Replacements in a nanobody modelled against L-fucose mutarotase

The target is L-fucose mutarotase from Chloroflexota.

Target sequence: MRTYGLVINLNDDPKVISEYKKFHKSVWPKVKSDIIDSGITQMKIFIFEATLFMYLEASEDFDFSLLANASKETKEWNKLMSILQVPVSSVKPGEWWHQLEKVYDLKW

Starting nanobody, numbered sequentially along the chain: QVQLVESGGALVQPGGSLRLSCAASGFTVSDAFMRWYRQAPGKEREWVAGMLGNEKYTSYEDSVKGRFTISRDDARNTVYLQMNSLKPEDTAVYYCNVLLDEDYWGQGTQVTVSS

Computed backbone of the complex, before any changes:
Amino acid sequence: MRTYGLVINLNDDPKVISEYKKFHKSVWPKVKSDIIDSGITQMKIFIFEATLFMYLEASEDFDFSLLANASKETKEWNKLMSILQVPVSSVKPGEWWHQLEKVYDLKW
Amino acid sequence: QVQLVESGGALVQPGGSLRLSCAASGFTVSDAFMRWYRQAPGKEREWVAGMLGNEKYTSYEDSVKGRFTISRDDARNTVYLQMNSLKPEDTAVYYCNVLLDEDYWGQGTQVTVSS
């Protein structure tokens, strides 16, 4: 099992934050199935102010490059979410969610 | 009671222009994430454009980007879709949509692009 932490901001606007939360109460079924089919076994998104933190658990064969083959529905979902989201300032060009360095694991 | 009523659909020639309207009641469009979808014969409904707040938060499906513009008139509580450089593949029923406590849809307006 592999674990990942990722970060992105929302536009710092109460309407944006509210819309993001509303959309995630009923994520499109095809988006959910695409996530599961890529080898992700857990996904939890947390918010503090306008910052989102995503925790992932994935199979040993998982690689982020597998997400490049997203269905049309997932691409549409991601475009809608991109209206609301802002990459953190330290990301590379073309990067959206920024992958965080793991600094502790209880299993160590 | 939430209602969305689309209008402005018509038969137009390729390269033509058309403006669709979505009149809303039961909520304020400036406070909502307003969206346009379309459904071509025999195809799934697909997203076209979305707007939250003013034009600052807008996005478009790739095939319509640069040709379609979403806008609104807050005094009329109405959302628009300006469609330019229309192509036969733009032929569809166009729907206005908003997510409040649940998804709300209009009844749709037919756009036909035919030479």

The structures and binding effects described here may be plausible, but all are computed and none is measured.

Replacing the nanobody's Phe33 with Tyr, in CDR1, is predicted to be damaging. Phe33 lies against Glu19, Phe23 and Ile83 of the target, whereas the mutant has no reliable docking arrangement. The added hydroxyl may be hard to accommodate in this largely nonpolar spot as the nanobody now sits.

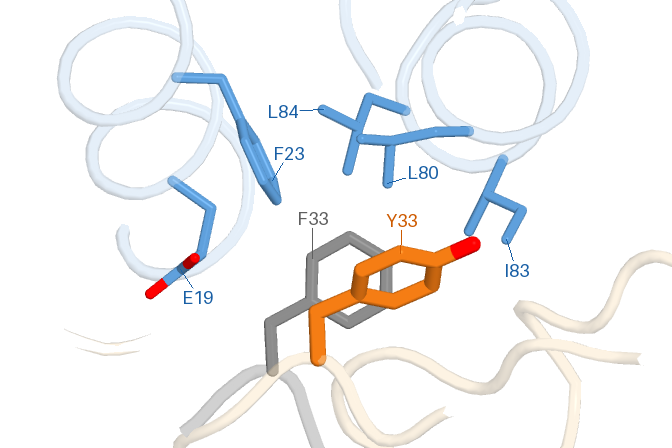
Phe33 to Tyr near target Glu19, Phe23 and Ile83, with the old side chain gray, the new one orange and target residues blue. Throughout, dashed lines are the polar contacts of just the one model drawn; a bond that most other predictions lack is treated as absent in the text.

Arg35 to Ser, also in CDR1, is predicted to be tolerated, with little net change. The contact between arginine and target Phe23 disappears, but the nanobody gains a hydrogen bond from Ser59 to the backbone of target Lys79 and a salt bridge from Glu61 to target Lys72. These may offset the loss. The starting design is retained.

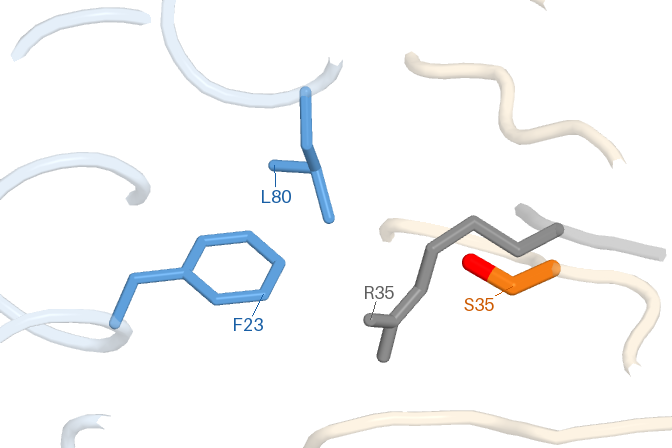
Arg35 to Ser beside target Phe23 and Leu80.

With Tyr57 changed to Ser in CDR2, the nanobody is predicted to bind more weakly. Tyrosine rests on target Asn11 and Val16, and the mutant cannot be placed with confidence. Serine keeps a hydroxyl but is probably too short to cover this surface.

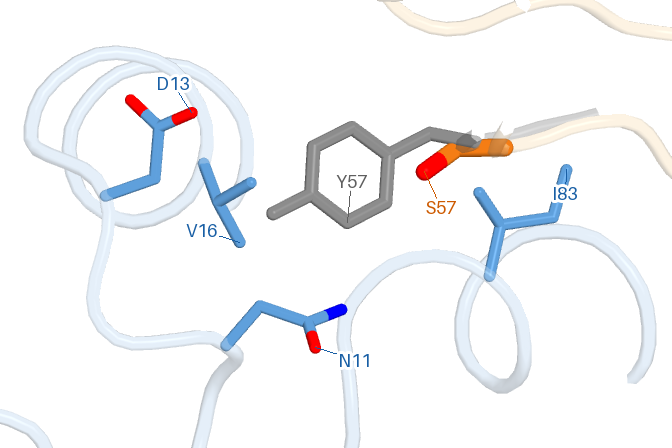
Tyr57 to Ser near target Asn11 and Val16.

The CDR2 replacement Ser59 to Val is computed to be favorable. Serine touches only target Ile83, while valine meets both Ile83 and Lys79. Its branched hydrocarbon plausibly suits the isoleucine and the nonpolar stem of the lysine better than a hydroxyl does. This mutant becomes the best design so far.

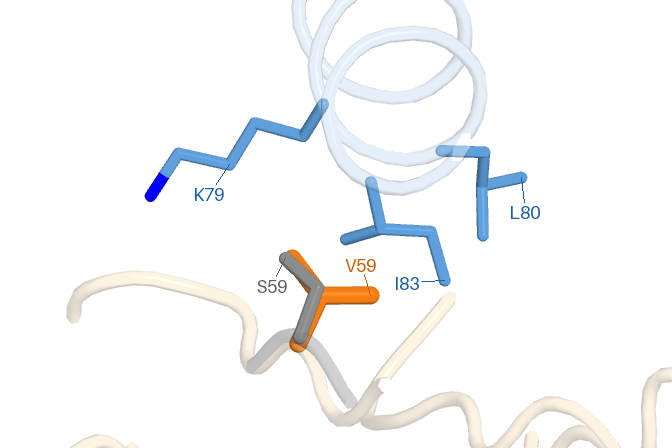
Ser59 to Val beside target Lys79 and Ile83.

Phe33 to Tyr, now made alongside Val59, is predicted to be advantageous. The nanobody shifts on the target. The ring keeps its contacts with target Phe23 and Leu80, leaves Glu19 and Ile83, and reaches Trp28, while the hydroxyl forms a hydrogen bond to Glu76. Nanobody Arg35 trades its contact with Phe23 for a salt bridge to the same glutamate, framework Trp47 donates a hydrogen bond to it, and Leu52 gains contact with Phe23. Nanobody Ser30 and Asp31 lose their polar links to target Lys15.

The replacement is kept. Its earlier trial differed only in having Ser59, so valine there may support the arrangement in which the tyrosine hydroxyl finds a partner.

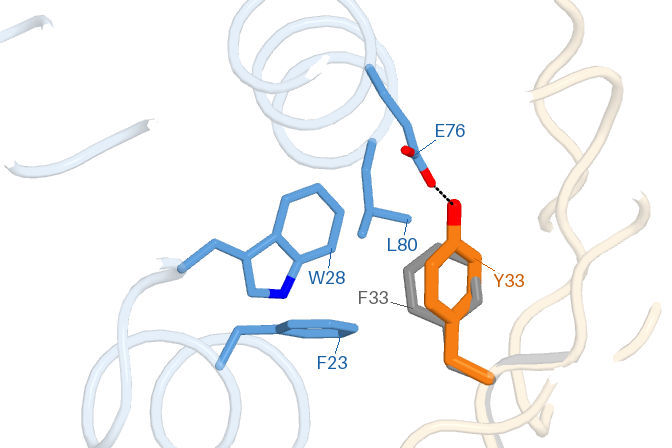
Phe33 to Tyr among target Phe23, Trp28, Glu76 and Leu80, with the old binder laid onto the new pose.

A mutant combining Tyr33 to Lys and Arg35 to Phe in CDR1 with Leu99 to Tyr in CDR3 is predicted to bind far more weakly than the best design so far. No dependable complex emerges. The replacements remove the ring at position 33, the salt bridge from Arg35 to target Glu76 and the leucine lying against target Trp28. Their separate costs cannot be distinguished.

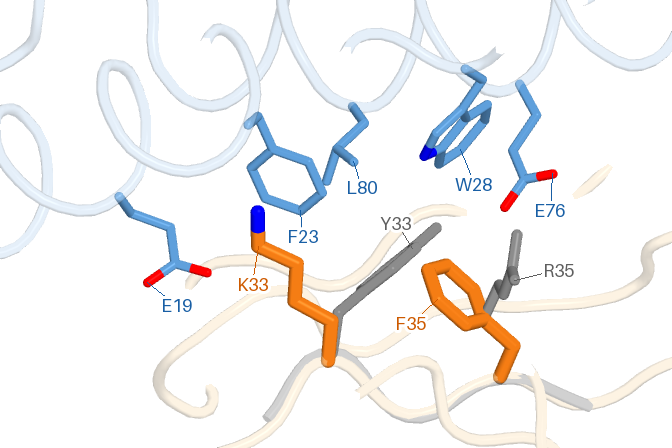
Tyr33 to Lys and Arg35 to Phe near target Phe23, Trp28 and Glu76, with the mutant laid onto the earlier design's pose.

Arg35 to Thr alone is computed to be strongly unfavorable. Threonine has neither the reach nor the charge to maintain the salt bridge with target Glu76, and the docking becomes uncertain. Serine was tolerated here before the nanobody shifted, which suggests that arginine matters once it has an acidic partner.

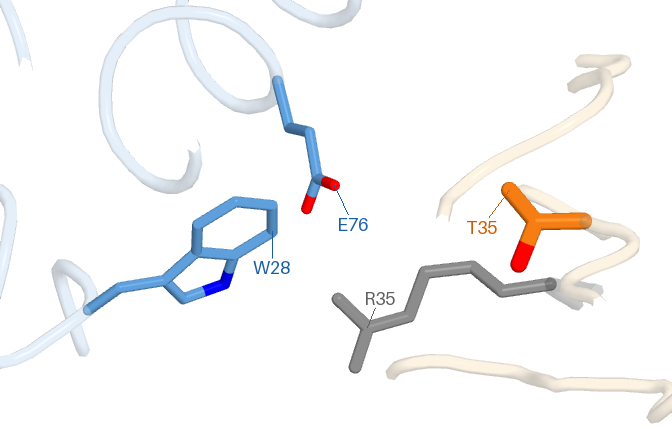
Arg35 to Thr near target Trp28 and Glu76.

Changing Val59 to Gln is predicted to be very damaging. Valine fits against target Lys79 and Ile83, but the glutamine mutant finds no convincing position. A longer, polar side chain seems a poor substitute for this compact nonpolar contact.

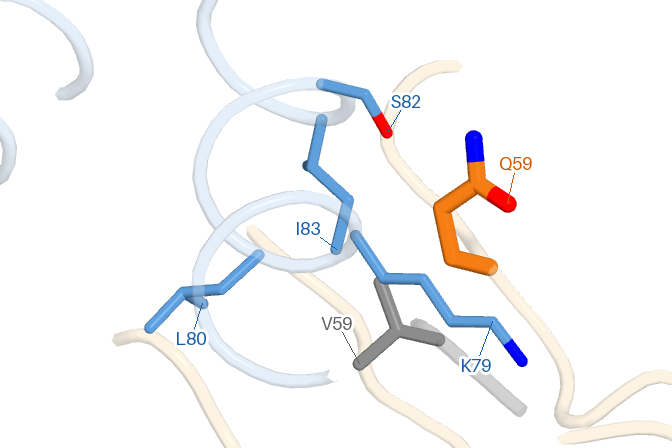
Val59 to Gln beside target Lys79 and Ile83.

Making Tyr33 to Phe and Val59 to Ser together with Leu100 to Thr in CDR3 is computed to be highly unfavorable. The nanobody moves back toward its starting arrangement, with Phe33 on target Glu19, Phe23 and Ile83, and Ser59 on Ile83 alone. All three polar links to target Glu76 vanish, although Ser30 regains its backbone hydrogen bond to target Lys15. Thr100 only grazes target Lys22, where leucine had no lasting contact. Undoing two earlier gains probably explains the result, but the threonine's share is not isolated.

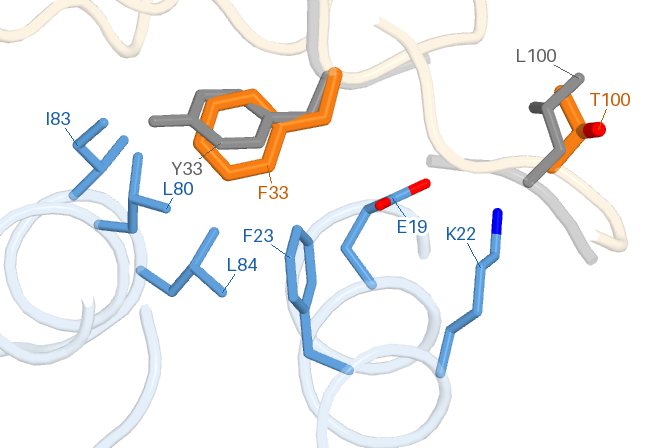
Tyr33 to Phe and Leu100 to Thr near target Glu19, Lys22, Phe23 and Ile83, with the old binder laid onto the new pose.

The Tyr33 to Gly mutant is predicted to bind much more weakly. It has no well-defined placement, presumably because glycine supplies neither the ring that meets target Phe23, Trp28 and Leu80 nor the hydroxyl that engages Glu76.

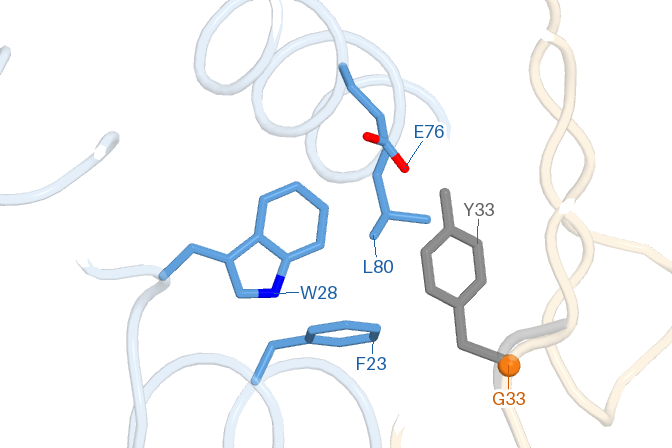
Tyr33 to Gly near target Phe23, Trp28, Glu76 and Leu80, with the mutant laid onto the earlier design's pose.

Asn54 to Ser and Val59 to Ser in CDR2, combined with Asp103 to Glu in CDR3, are predicted to be severely damaging. The complex is no longer modelled reliably. Of the three original residues, only Val59 makes persistent contacts, with target Lys79 and Ile83. Its loss is the likeliest cause and echoes the first mutant, which also paired Tyr33 with Ser59, though the other replacements may contribute.

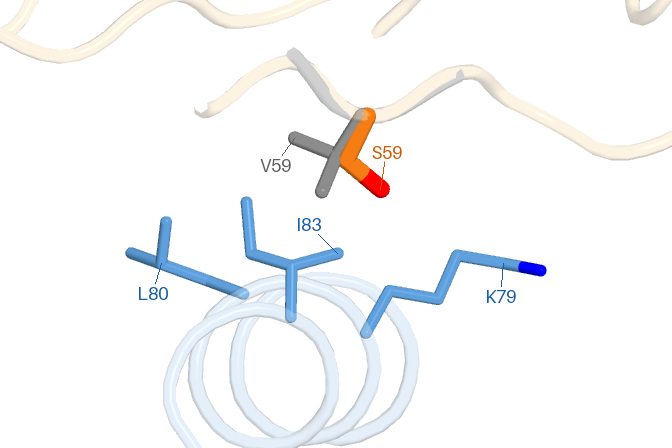
Val59 to Ser near target Lys79 and Ile83, with the mutant laid onto the earlier design's pose.

For Tyr57 to Thr, the computed effect is strongly unfavorable. In the best design so far, the tyrosine spans target Val16, Ile83 and Leu84, and with threonine no trustworthy complex is found. Like serine, it is probably too small to replace the ring.

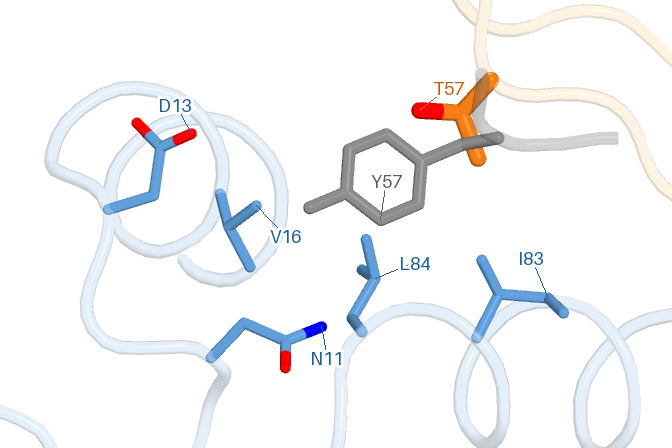
Tyr57 to Thr near target Val16, Ile83 and Leu84.

A mutant carrying Met34 to Val in CDR1, Gly53 to Leu in CDR2 and Asp103 to Glu in CDR3 is predicted to bind more tightly. Leu53 lies against target Lys15, Val16 and Glu19, where glycine made no stable contact. Positions 34 and 103 have no consistent contact before or after. Added packing on the valine and the stems of the two charged residues is a reasonable explanation, but no mutant tests Leu53 alone. All three replacements are carried forward.

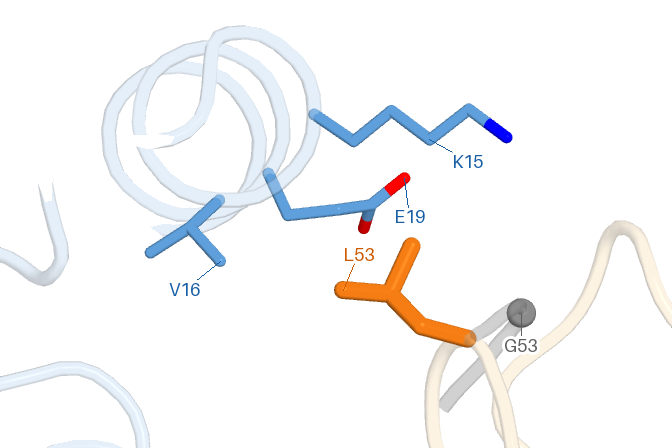
Gly53 to Leu beside target Lys15, Val16 and Glu19.

Ala32 to Gly in CDR1 is predicted to be advantageous. Neither residue touches the target consistently, so the contacts do not explain the gain. Glycine might let the backbone next to Tyr33 settle more comfortably. This mutant is now the best design so far.

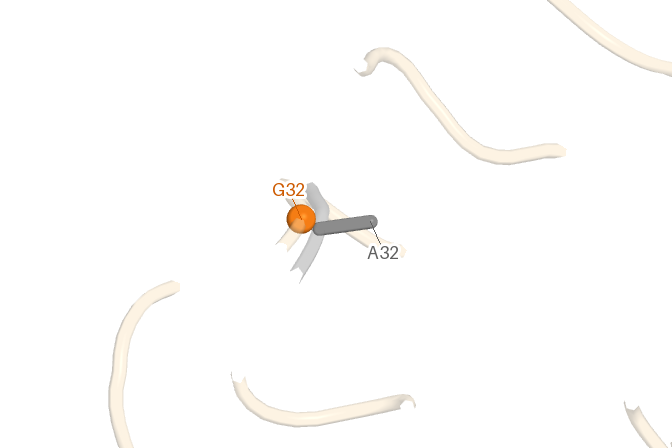
Ala32 to Gly, with no target residue close enough to be drawn.

Exchanging Tyr57 for Phe is predicted to be tolerated, leaving binding about the same. Both rings cover target Val16, Ile83 and Leu84, suggesting that the ring matters here and the hydroxyl adds little. Tyr57 stays.

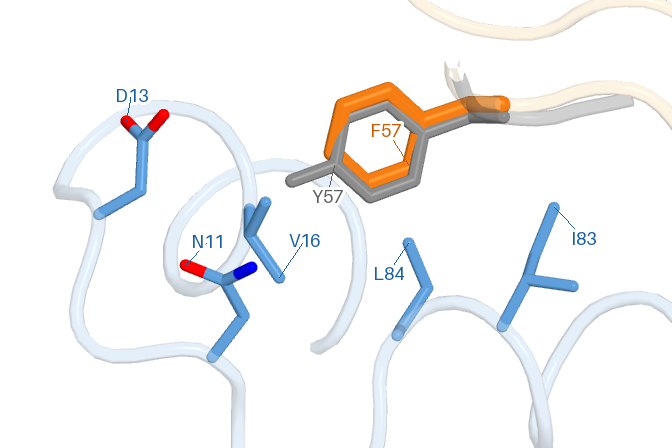
Tyr57 to Phe against target Val16, Ile83 and Leu84.

Leu52 to Thr in CDR2 is predicted to weaken binding greatly. Leucine sits among target Glu19, Phe23, Leu80 and Leu84, and the mutant lacks a credible binding position. The shorter, more polar threonine probably leaves this mostly hydrophobic patch poorly filled.

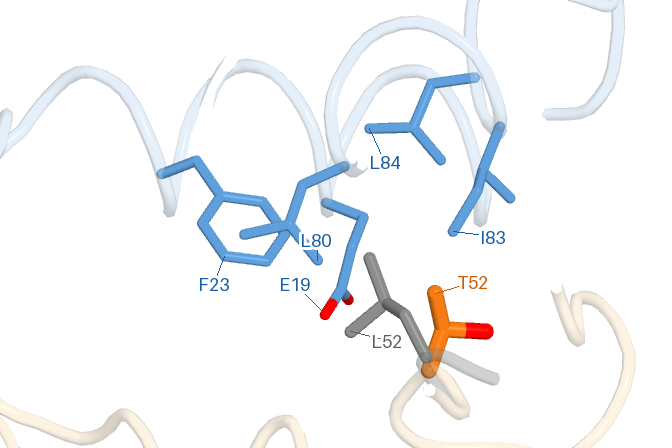
Leu52 to Thr among target Glu19, Phe23, Leu80 and Leu84.

The best design overall carries Gly32, Tyr33, Val34, Leu53, Val59 and Glu103. Its interface is modelled with confidence, and it is predicted to bind far more tightly than the starting nanobody.

Final sequence: QVQLVESGGALVQPGGSLRLSCAASGFTVSDGYVRWYRQAPGKEREWVAGMLLNEKYTVYEDSVKGRFTISRDDARNTVYLQMNSLKPEDTAVYYCNVLLDEEYWGQGTQVTVSS

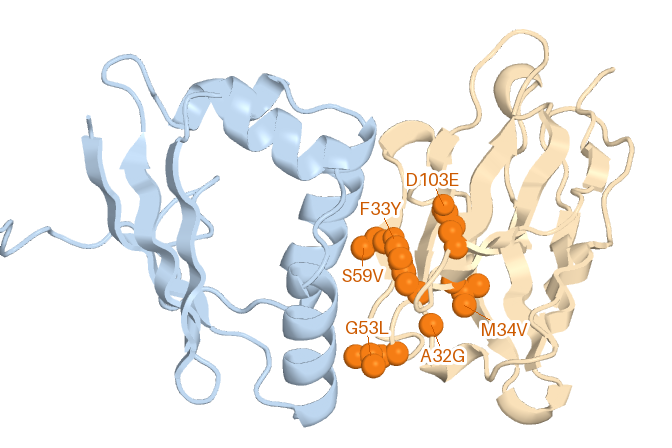
The final complex, with the target pale blue, the nanobody pale orange and side chains that differ from the start shown as orange spheres.

The predictions favor a binder that covers the nonpolar faces of this target's helices and surrounds its Glu76 with hydrogen-bond donors. On the nanobody, this means tyrosine at 33 for both ring packing and a hydrogen bond, supported by the charge of Arg35 and by Trp47. They also favor leucine at 52, an aromatic ring at 57 and a compact hydrophobic residue at 59, without which the benefit of Tyr33 is not seen. Glycine at 32 helps in the models, and Leu53 may extend the covered surface. Nanobody Leu99 meets target Trp28, while framework Glu46 and Asp62 pair with target Lys72 and Lys79, though none of these three is tested alone. The changes to avoid are small polar residues at 52 or 57, serine or glutamine at 59, loss of the ring at 33, and loss of Arg35 once it pairs with Glu76.